# Shaping a nanobody against a Deinococcus helix-turn-helix regulator

A histidine stands on a helix of this target, a helix-turn-helix transcriptional regulator from Deinococcus. Its ring can both pack and form hydrogen bonds, and the next turns of the helix present a nonpolar strip of alanine and leucine.

Target sequence: MSVKRRSSALSIQEVQYLERLGAHIRALRQAHELGLDELADRAGLHRTHLWKIEKGQLNAGAISYVRLASQLGVAPGELFPAFPLPPDQAQREPS

Starting nanobody: DVQLVESGGGLVQPGGSLRLSCAASESIFGIDFLAWYRQGPGEQRELVAVILEGGSTLYADSVKGRFTISRDNAKNMVYLLMSNLRPEDTAVYYCNRGKKGPWGQGTQVTVSS

Computed backbone of the complex, before any changes:
């Protein structure tokens, strides 16, 4: 039995949203001083998937975010920014 | 080196409020995130709240809705406003940039009836 995927491309707003969501996860991981492999193992995710999630390059299923929230000590809703994103005056690219 | 010094702790009754301050020795503009941590008696240090450079905030589940982290880049300050305090919030509170040490001396918060 196959699972149908969304067929439409993500909007610019949705791409930016996934990037901010990933940044929240990355900031919490780093504040906990966890390596990428360690968090992925705890959350039952492949390392590559977590890397993409943190970069906003993977629109993961809801359960993936629930597992990450649990391992990072926050309620699941805490990870999710407002939509649409407020104007971002201080967004910075990784250096 | 940015040095971070915590202050504002004290003794409060359950249900009370405190505002903790974290003073930076130099500009915090451009720092990816700053965070508050706490360590209770005989416990491991735990993350409490995070504020990102862009202003986004993230909270541990145990303090969500009661604590508010904020930053003032012009004053090089990070704050933790704690409301509806409970005995289990008793701890030494630290602020840090999310890298291991050095940790400051922290500021003691004691919630006791």
């Amino acid at each position: 039995m196959s699972v149908k995927r969304r067929s439409s491309a993500l909007s610019i707003q949705e791409v930016q949203y996934l990037e901010r969501l990933g940044a929240h996860i990355r900031a919490l991981r780093q504040a906990h001083e966890l390596g990428l492999d360690e968090l992925a193992d705890r959350a039952g995710l492949h390392r590559t998937h977590l890397w993409k999630i943190e970069k906003g390059q993977l629109n993961a299923g809801a359960i993936s975010y629930v597992r990450l929230a649990s391992q990072l000590g926050v309620a699941p809703g805490e990870l999710f920014p407002a939509f649409p994103l407020p104007p971002d005056q201080a967004q910075r690219e990784p250096s | 080196d940015v040095q971070l010094v915590e202050s504002g702790g004290g003794l409060v009754q359950p249900g009370g409020s405190l505002r903790l301050s974290c003073a930076a020795s130099e500009s915090i503009f451009g720092i990816d995130f700053l965070a508050w941590y706490r360590q209770g008696p005989g416990e491991q240090r735990e993350l409490v709240a995070v504020i990102l450079e862009g202003g986004s905030t993230l909270y541990a589940d145990s303090v969500k809705g009661r604590f508010t982290i904020s930053r003032d880049n012009a004053k090089n300050m990070v704050y933790l406003l704690m409301s509806n305090l409970r005995p289990e919030d008793t701890a030494v509170y630290y602020c840090n940039r999310g890298k291991k040490g050095p940790w400051g001396q922290g500021t003691q918060v004691t919630v006791s009836s």

All structures and binding effects here are computed, and none of these nanobodies has been made or tested. Numbering runs sequentially along each chain, with no antibody scheme, and every swap is in the binder.

At the start, the binder's CDR2 loop lies against that histidine, H24, and target A27, L28 and E78. Binder F33 in CDR1 and framework residues Y37 and L47 gather around target A31. This design is the current lead until another improves on it.

## Step 1

Problem: F33W, V50Y and L58G come together. Binder F33 rests on target Q30 and A31. In CDR2, V50 grazes target L28 and A31, while L58 lies against target H24, L28 and E78. What happens?

Solution: The variant is far less likely to bind, by the model, which cannot place it reliably. Crowding by larger rings or loss of leucine packing could be responsible. The start remains the lead.

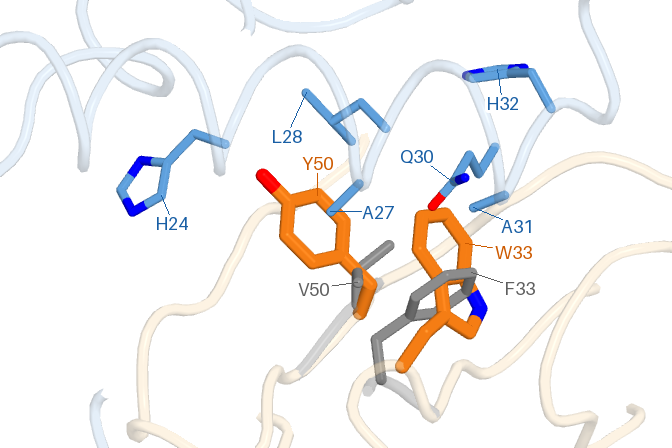
F33W and V50Y are laid onto the earlier pose, with old side chains gray, new ones orange, and target residues including L28, Q30 and A31 blue. These views use one predicted model apiece and draw its polar contacts as dashes; the description keeps to bonds found in a majority of the models.

## Step 2

Problem: G98I replaces a CDR3 glycine that just brushes target Q30 and E33. How does isoleucine fare?

Solution: The swap is expected to reduce affinity sharply and is dropped. No dependable pose emerges. The loop may need glycine's small size or backbone freedom.

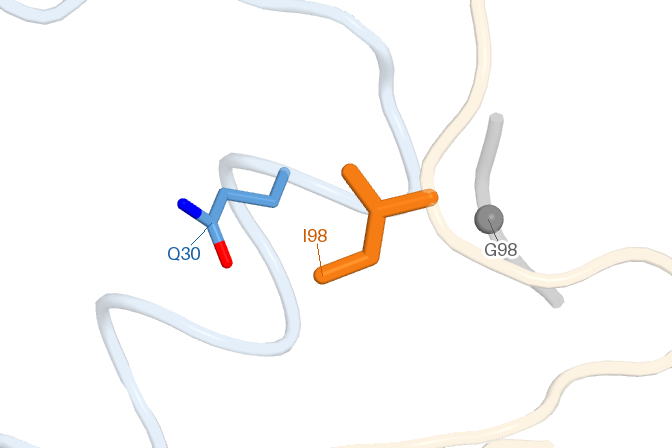
G98I is shown beside target Q30.

## Step 3

Problem: L58Y changes the CDR2 leucine lying against target H24, L28 and E78. What does a ring do here?

Solution: It is expected to enhance affinity greatly, and this variant becomes the current lead. Y58 packs against target L28, V74 and E78, and hydrogen-bonds to target H24 and the E78 backbone. The broader side chain probably fills this partly nonpolar patch better, and the hydrogen bonds may or may not add to that.

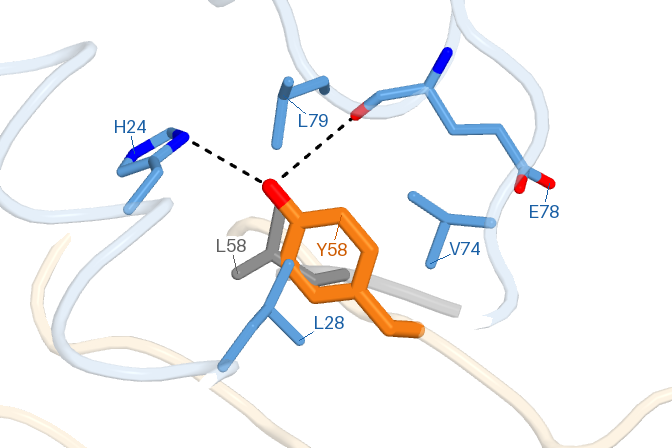
L58Y is shown among target H24, L28, V74 and E78.

## Step 4

Problem: F33W, now alone, enlarges the CDR1 ring that covers target A27, Q30 and A31. Which way does the prediction move?

Solution: Binding is less likely, by the model, so F33 stays. W33 keeps those contacts and adds a hydrogen bond to target Q30, while binder Y37 gains packing against target A31. These contacts do not explain the decline.

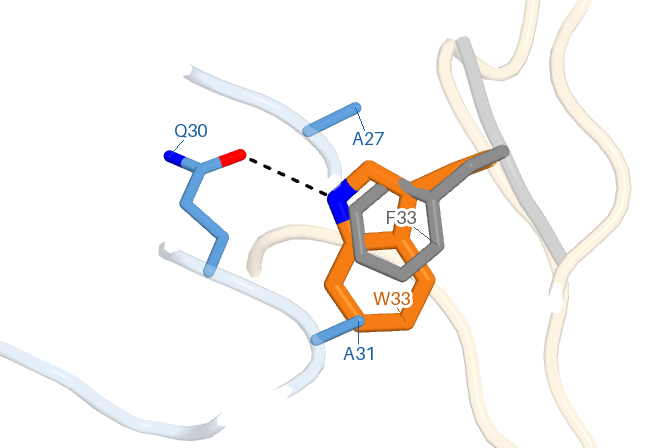
F33W is shown over target A27, Q30 and A31.

## Step 5

Problem: Y58A is paired with K100E. Binder Y58 engages target H24, L28, V74 and E78, and K100 in CDR3 sits near the similarly charged target R26. What is the net effect?

Solution: The pair is expected to reduce affinity greatly and is discarded. The model finds no reliable pose. Reversing the charge should ease repulsion, so losing the ring seems the likelier cause, though neither swap is isolated.

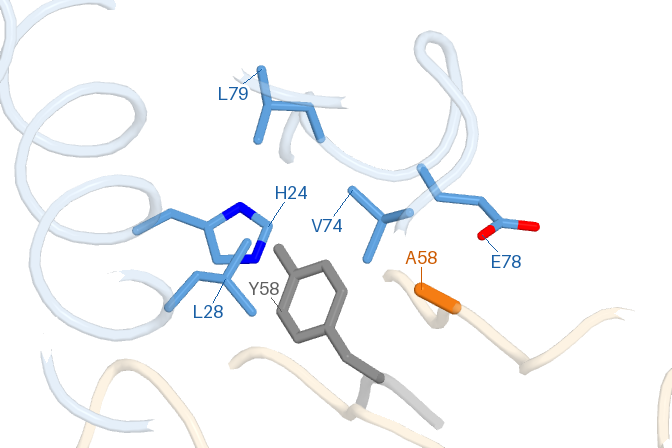
Y58A is shown with target H24, L28, V74 and E78.

## Step 6

Problem: F29L, L52M and Y58E are combined. F29 in CDR1 grazes target R92, L52 in CDR2 rests on target H24 and A27, and Y58 covers the patch around target L28. What follows?

Solution: By the model, this variant is far less likely to bind, and the lead stands. L29 has no stable contact, and M52 additionally reaches target L28. E58 touches target L28 and V74 but loses H24 and E78. A carboxylate plausibly suits neither nonpolar neighbours nor a nearby glutamate.

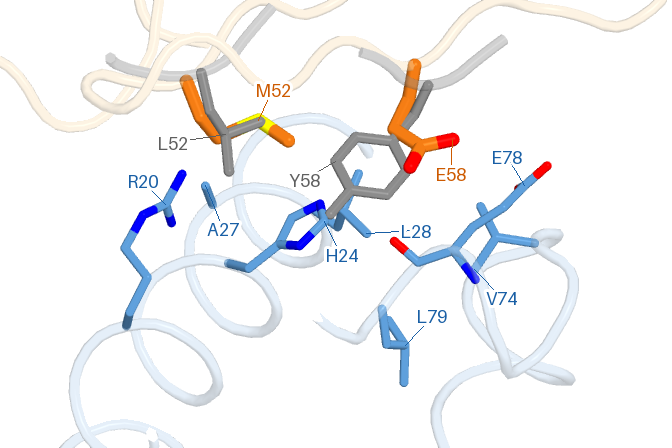
Y58E and L52M are shown near target H24, A27, L28, V74 and E78.

## Step 7

Problem: L52I moves the branch point of the side chain on target H24 and A27, while Y58A trims the ring on target L28, V74 and E78. How does the pair compare?

Solution: It is expected to reduce affinity steeply and is set aside. With no trustworthy pose to inspect, suspicion falls on Y58A, which it shares with step 5.

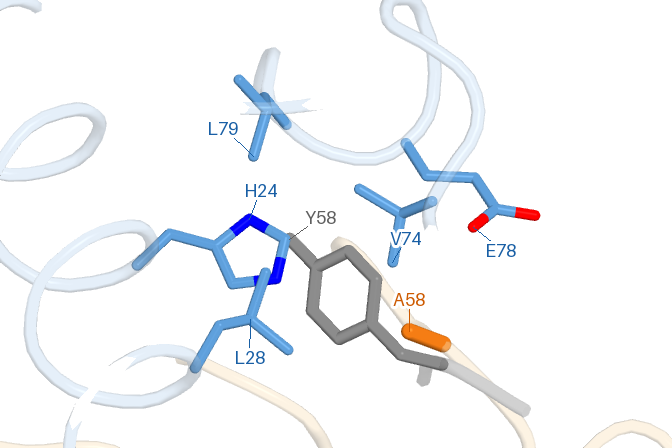
Y58A is drawn against target H24, L28, V74 and E78.

## Step 8

Problem: F33L, Y58A and K100R alter the ring on target A27, Q30 and A31, the ring beside target L28, and the lysine near target R26. What is predicted?

Solution: Binding becomes much less likely, by the model, and nothing is kept. The pose is uncertain. Arginine preserves the positive charge while both rings vanish, so lost packing is a reasonable guess.

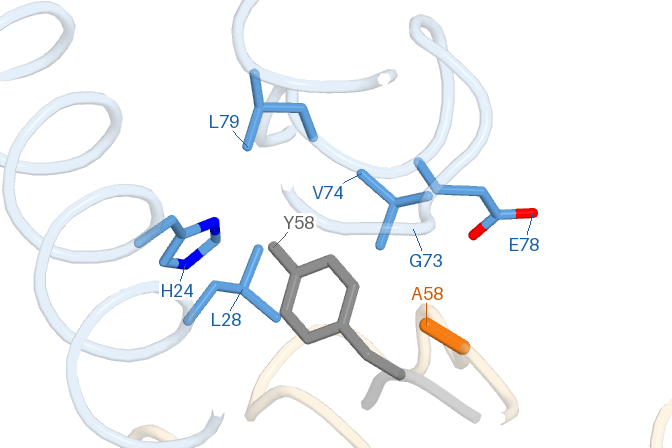
Y58A is shown near target H24, L28, G73, V74 and E78.

## Step 9

Problem: S56Y, Y58T and K99G come together. S56 in CDR2 skims target H24, Y58 hydrogen-bonds to that histidine, and K99 in CDR3 leans on target E33. What is the result?

Solution: The set is expected to reduce affinity greatly, leaving the lead unchanged. No convincing complex forms. A tyrosine at 56 apparently cannot stand in for one at 58, although any of the swaps could contribute.

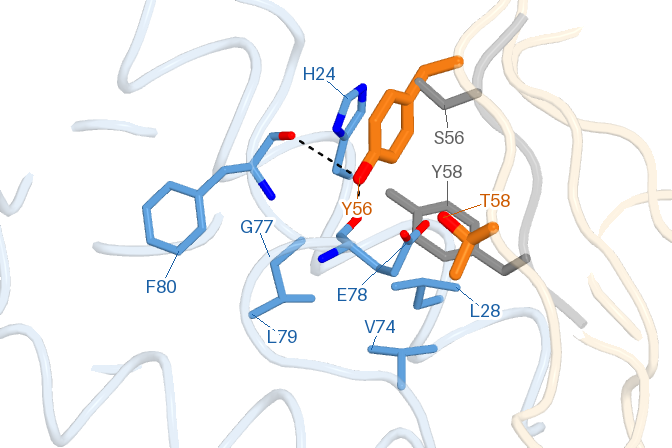
Y58T and S56Y are shown with target H24, L28, V74 and E78.

## Step 10

Problem: F29A, L52I and G101I are combined. Binder F29 brushes target R92, L52 lies on target H24 and A27, and G101 in CDR3 has no lasting target contact. How do they fare?

Solution: They are expected to enhance affinity, and all three enter the current lead. I52 keeps leucine's partners, while A29 and I101 make no steady contact, so the interface offers no clear explanation. Isoleucine's acceptance here does point further toward Y58A as the trouble in step 7.

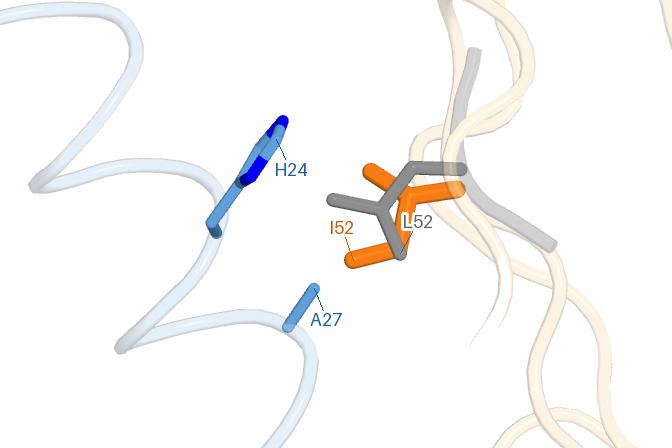
L52I is shown against target H24 and A27.

## Step 11

Problem: V50S and S56D both lie in CDR2. V50 now packs against target L28 and A31, and S56 lightly touches target H24. What does added polarity do?

Solution: The variant is far less likely to bind, by the model, and is dropped. It has no reliable pose. Serine may cover the nonpolar strip poorly, or aspartate may be costly to bury.

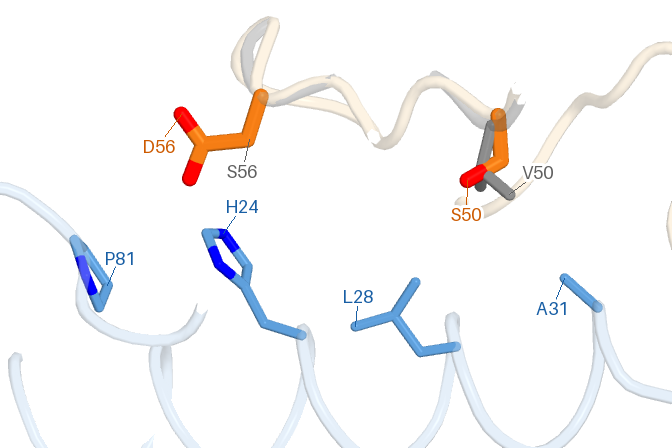
V50S and S56D are laid onto the earlier pose near target H24, L28 and A31.

## Step 12

Problem: G54P replaces a CDR2 glycine whose backbone hydrogen-bonds to target Q89. Y58F removes the hydroxyl from the tyrosine that bonds to target H24 and the E78 backbone. Where does that leave the design?

Solution: It is more likely to bind, by the model, and becomes the current lead. F58 packs against target H24, L28 and E78, and P54 against target R20 and Q89. Binder S56 now rests on target H24 and hydrogen-bonds to it and to R20. The ring at 58 seems to matter more than its hydroxyl, though this step cannot divide the credit.

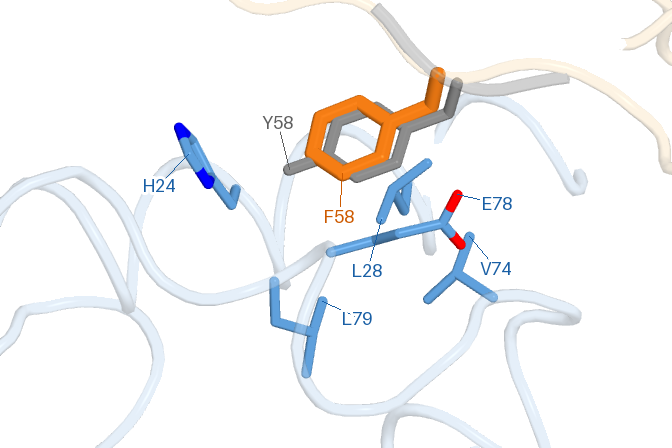
Y58F is shown among target H24, L28, V74 and E78.

## Step 13

Problem: G30D, D32Y and F33L rework CDR1. Binder G30 has no stable contact, D32 grazes target Q30, and F33 covers target A27, Q30 and A31. What changes?

Solution: The trio is expected to reduce affinity and is not kept. D30 makes no steady contact, and L33 retains the old partners. Y32 packs against target R20, A23 and A27 and bonds to R20, while binder S56 loses its bond to target R20 and its packing on H24. Tyrosine may compete for the arginine, or leucine may fit less well than phenylalanine.

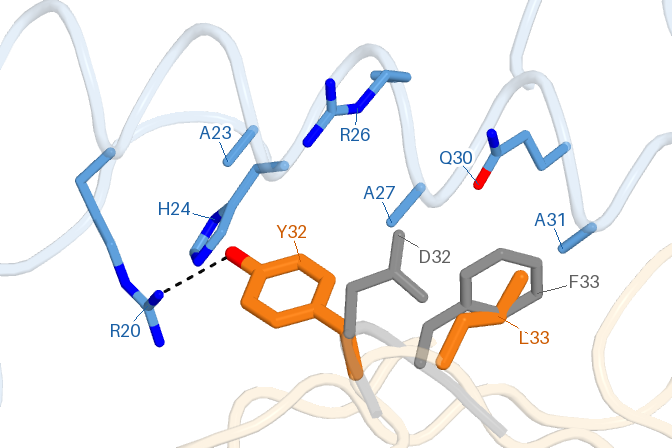
D32Y and F33L are shown along target R20, A23, A27, Q30 and A31.

## Step 14

Problem: P54W puts a large ring where proline meets target R20 and Q89. What does the model make of it?

Solution: Predicted affinity is about the same, so P54 stays. W54 packs against target R20, A23 and H24 and hydrogen-bonds to H24. However, binder E53 and S56 lose their bonds to target R20, and V50 loses its packing on target A31. Gains and losses may cancel.

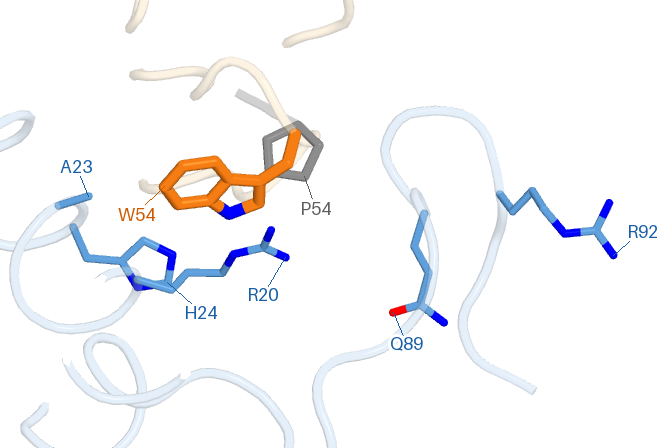
P54W is shown with target R20, A23, H24 and Q89.

## Step 15

Problem: P54G returns the proline on target R20 and Q89 to glycine. What is the effect?

Solution: Expected affinity is essentially unchanged, and the lead keeps proline. G54 regains its backbone bond to target Q89. This position appears tolerant, which suggests that Y58F supplies most of the gain in step 12.

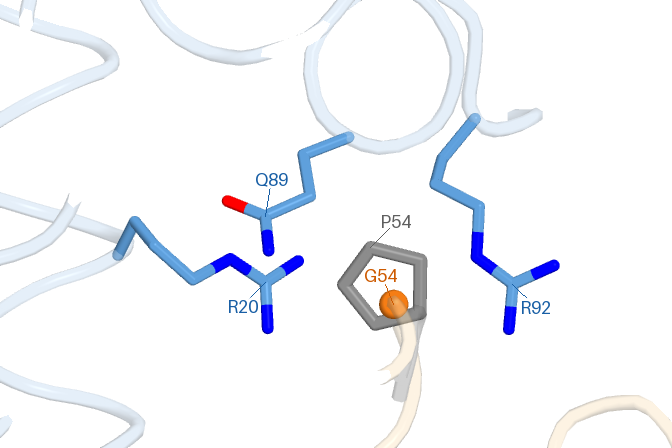
P54G is shown beside target R20, Q89 and R92.

## Step 16

Problem: D32S, I52V and F58R are combined. Binder D32 skims target Q30, I52 rests on target H24 and A27, and F58 on target H24, L28 and E78. How does this set compare?

Solution: It is expected to reduce affinity greatly and is discarded. S32 has no steady contact, and V52 keeps isoleucine's partners. R58 reaches target L28, V74 and E78, bonding to the E78 backbone, but leaves H24. Binder E53 trades its backbone bond to target R20 for a salt bridge, and P54 loses its packing. New polar contacts apparently cannot make up for the lost nonpolar fit.

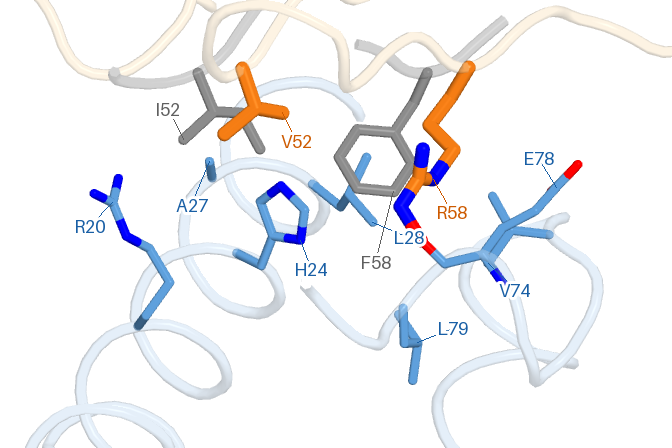
F58R and I52V are shown near target R20, H24, A27, L28 and E78.

## Step 17

Problem: G30L, I52V and F58A change a CDR1 glycine without steady contact, the isoleucine on target H24 and A27, and the ring on target H24, L28 and E78. What follows?

Solution: Binding is far less likely, by the model, and the lead holds. L30 merely brushes target R92, V52 only skims the helix, and A58 retains just target L28. Binder Y59 and K64 gain contacts with target E78, but V50 slips from target A31, and P54 and S56 from target R20. The smaller side chains probably loosen CDR2's fit.

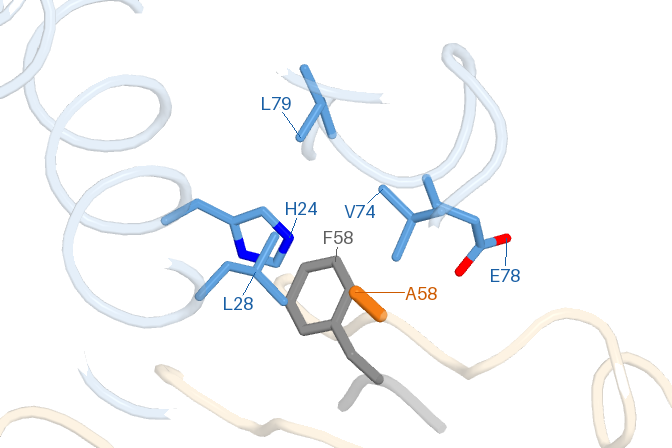
F58A is shown with target H24, L28, V74 and E78.

## Step 18

Problem: P54G and F58A remove the proline on target R20 and Q89 and the ring on target H24, L28 and E78. What is the outcome?

Solution: The pair is expected to reduce affinity sharply and is dropped. G54 bonds through its backbone to target Q89, A58 touches only target L28, and S56 loses its bond to target R20. Because P54G alone is neutral in step 15, the loss is best attributed to F58A.

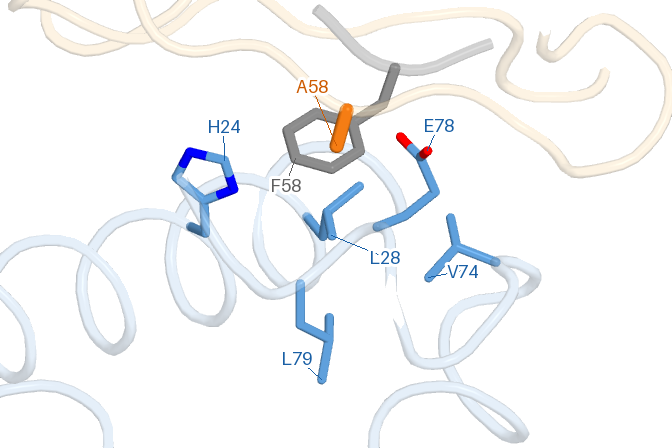
F58A is drawn against target H24, L28, V74 and E78.

## The resulting design

The best design is the lead from step 12. It carries F29A, L52I, G54P, L58F and G101I, has a confidently modelled interface, and is far more likely to bind than the start, by the model.

Final sequence: DVQLVESGGGLVQPGGSLRLSCAASESIAGIDFLAWYRQGPGEQRELVAVIIEPGSTFYADSVKGRFTISRDNAKNMVYLLMSNLRPEDTAVYYCNRGKKIPWGQGTQVTVSS

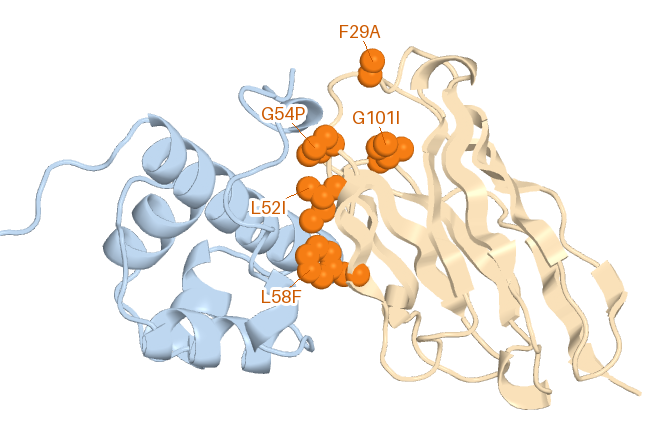
The whole final complex shows the target in pale blue and the binder in pale orange, with side chains that differ from the start as orange spheres.

## What this target wants

Above all, the predictions favor an aromatic ring at binder position 58, against target H24, L28 and E78. Tyrosine far outperforms leucine, and phenylalanine appears better still. Every variant with a small or charged residue there fares much worse, though each also carries other swaps.

Around that ring, the favored design covers the target helix with nonpolar side chains: V50 on target L28 and A31, I52 on target H24 and A27, and F33 on target A27, Q30 and A31. Framework Y37 and L47 also meet target A31. Polar contacts line the edge, with binder S56 bonding to target R20 and H24, K64 pairing with target E78, and K100 bonding to target Q30. Binder position 54 accepts proline, glycine or tryptophan.

The predictions argue against tryptophan at binder position 33 and isoleucine at 98, and against combining serine at 50 with aspartate at 56. They favor preserving close nonpolar packing over simply adding hydrogen bonds or salt bridges.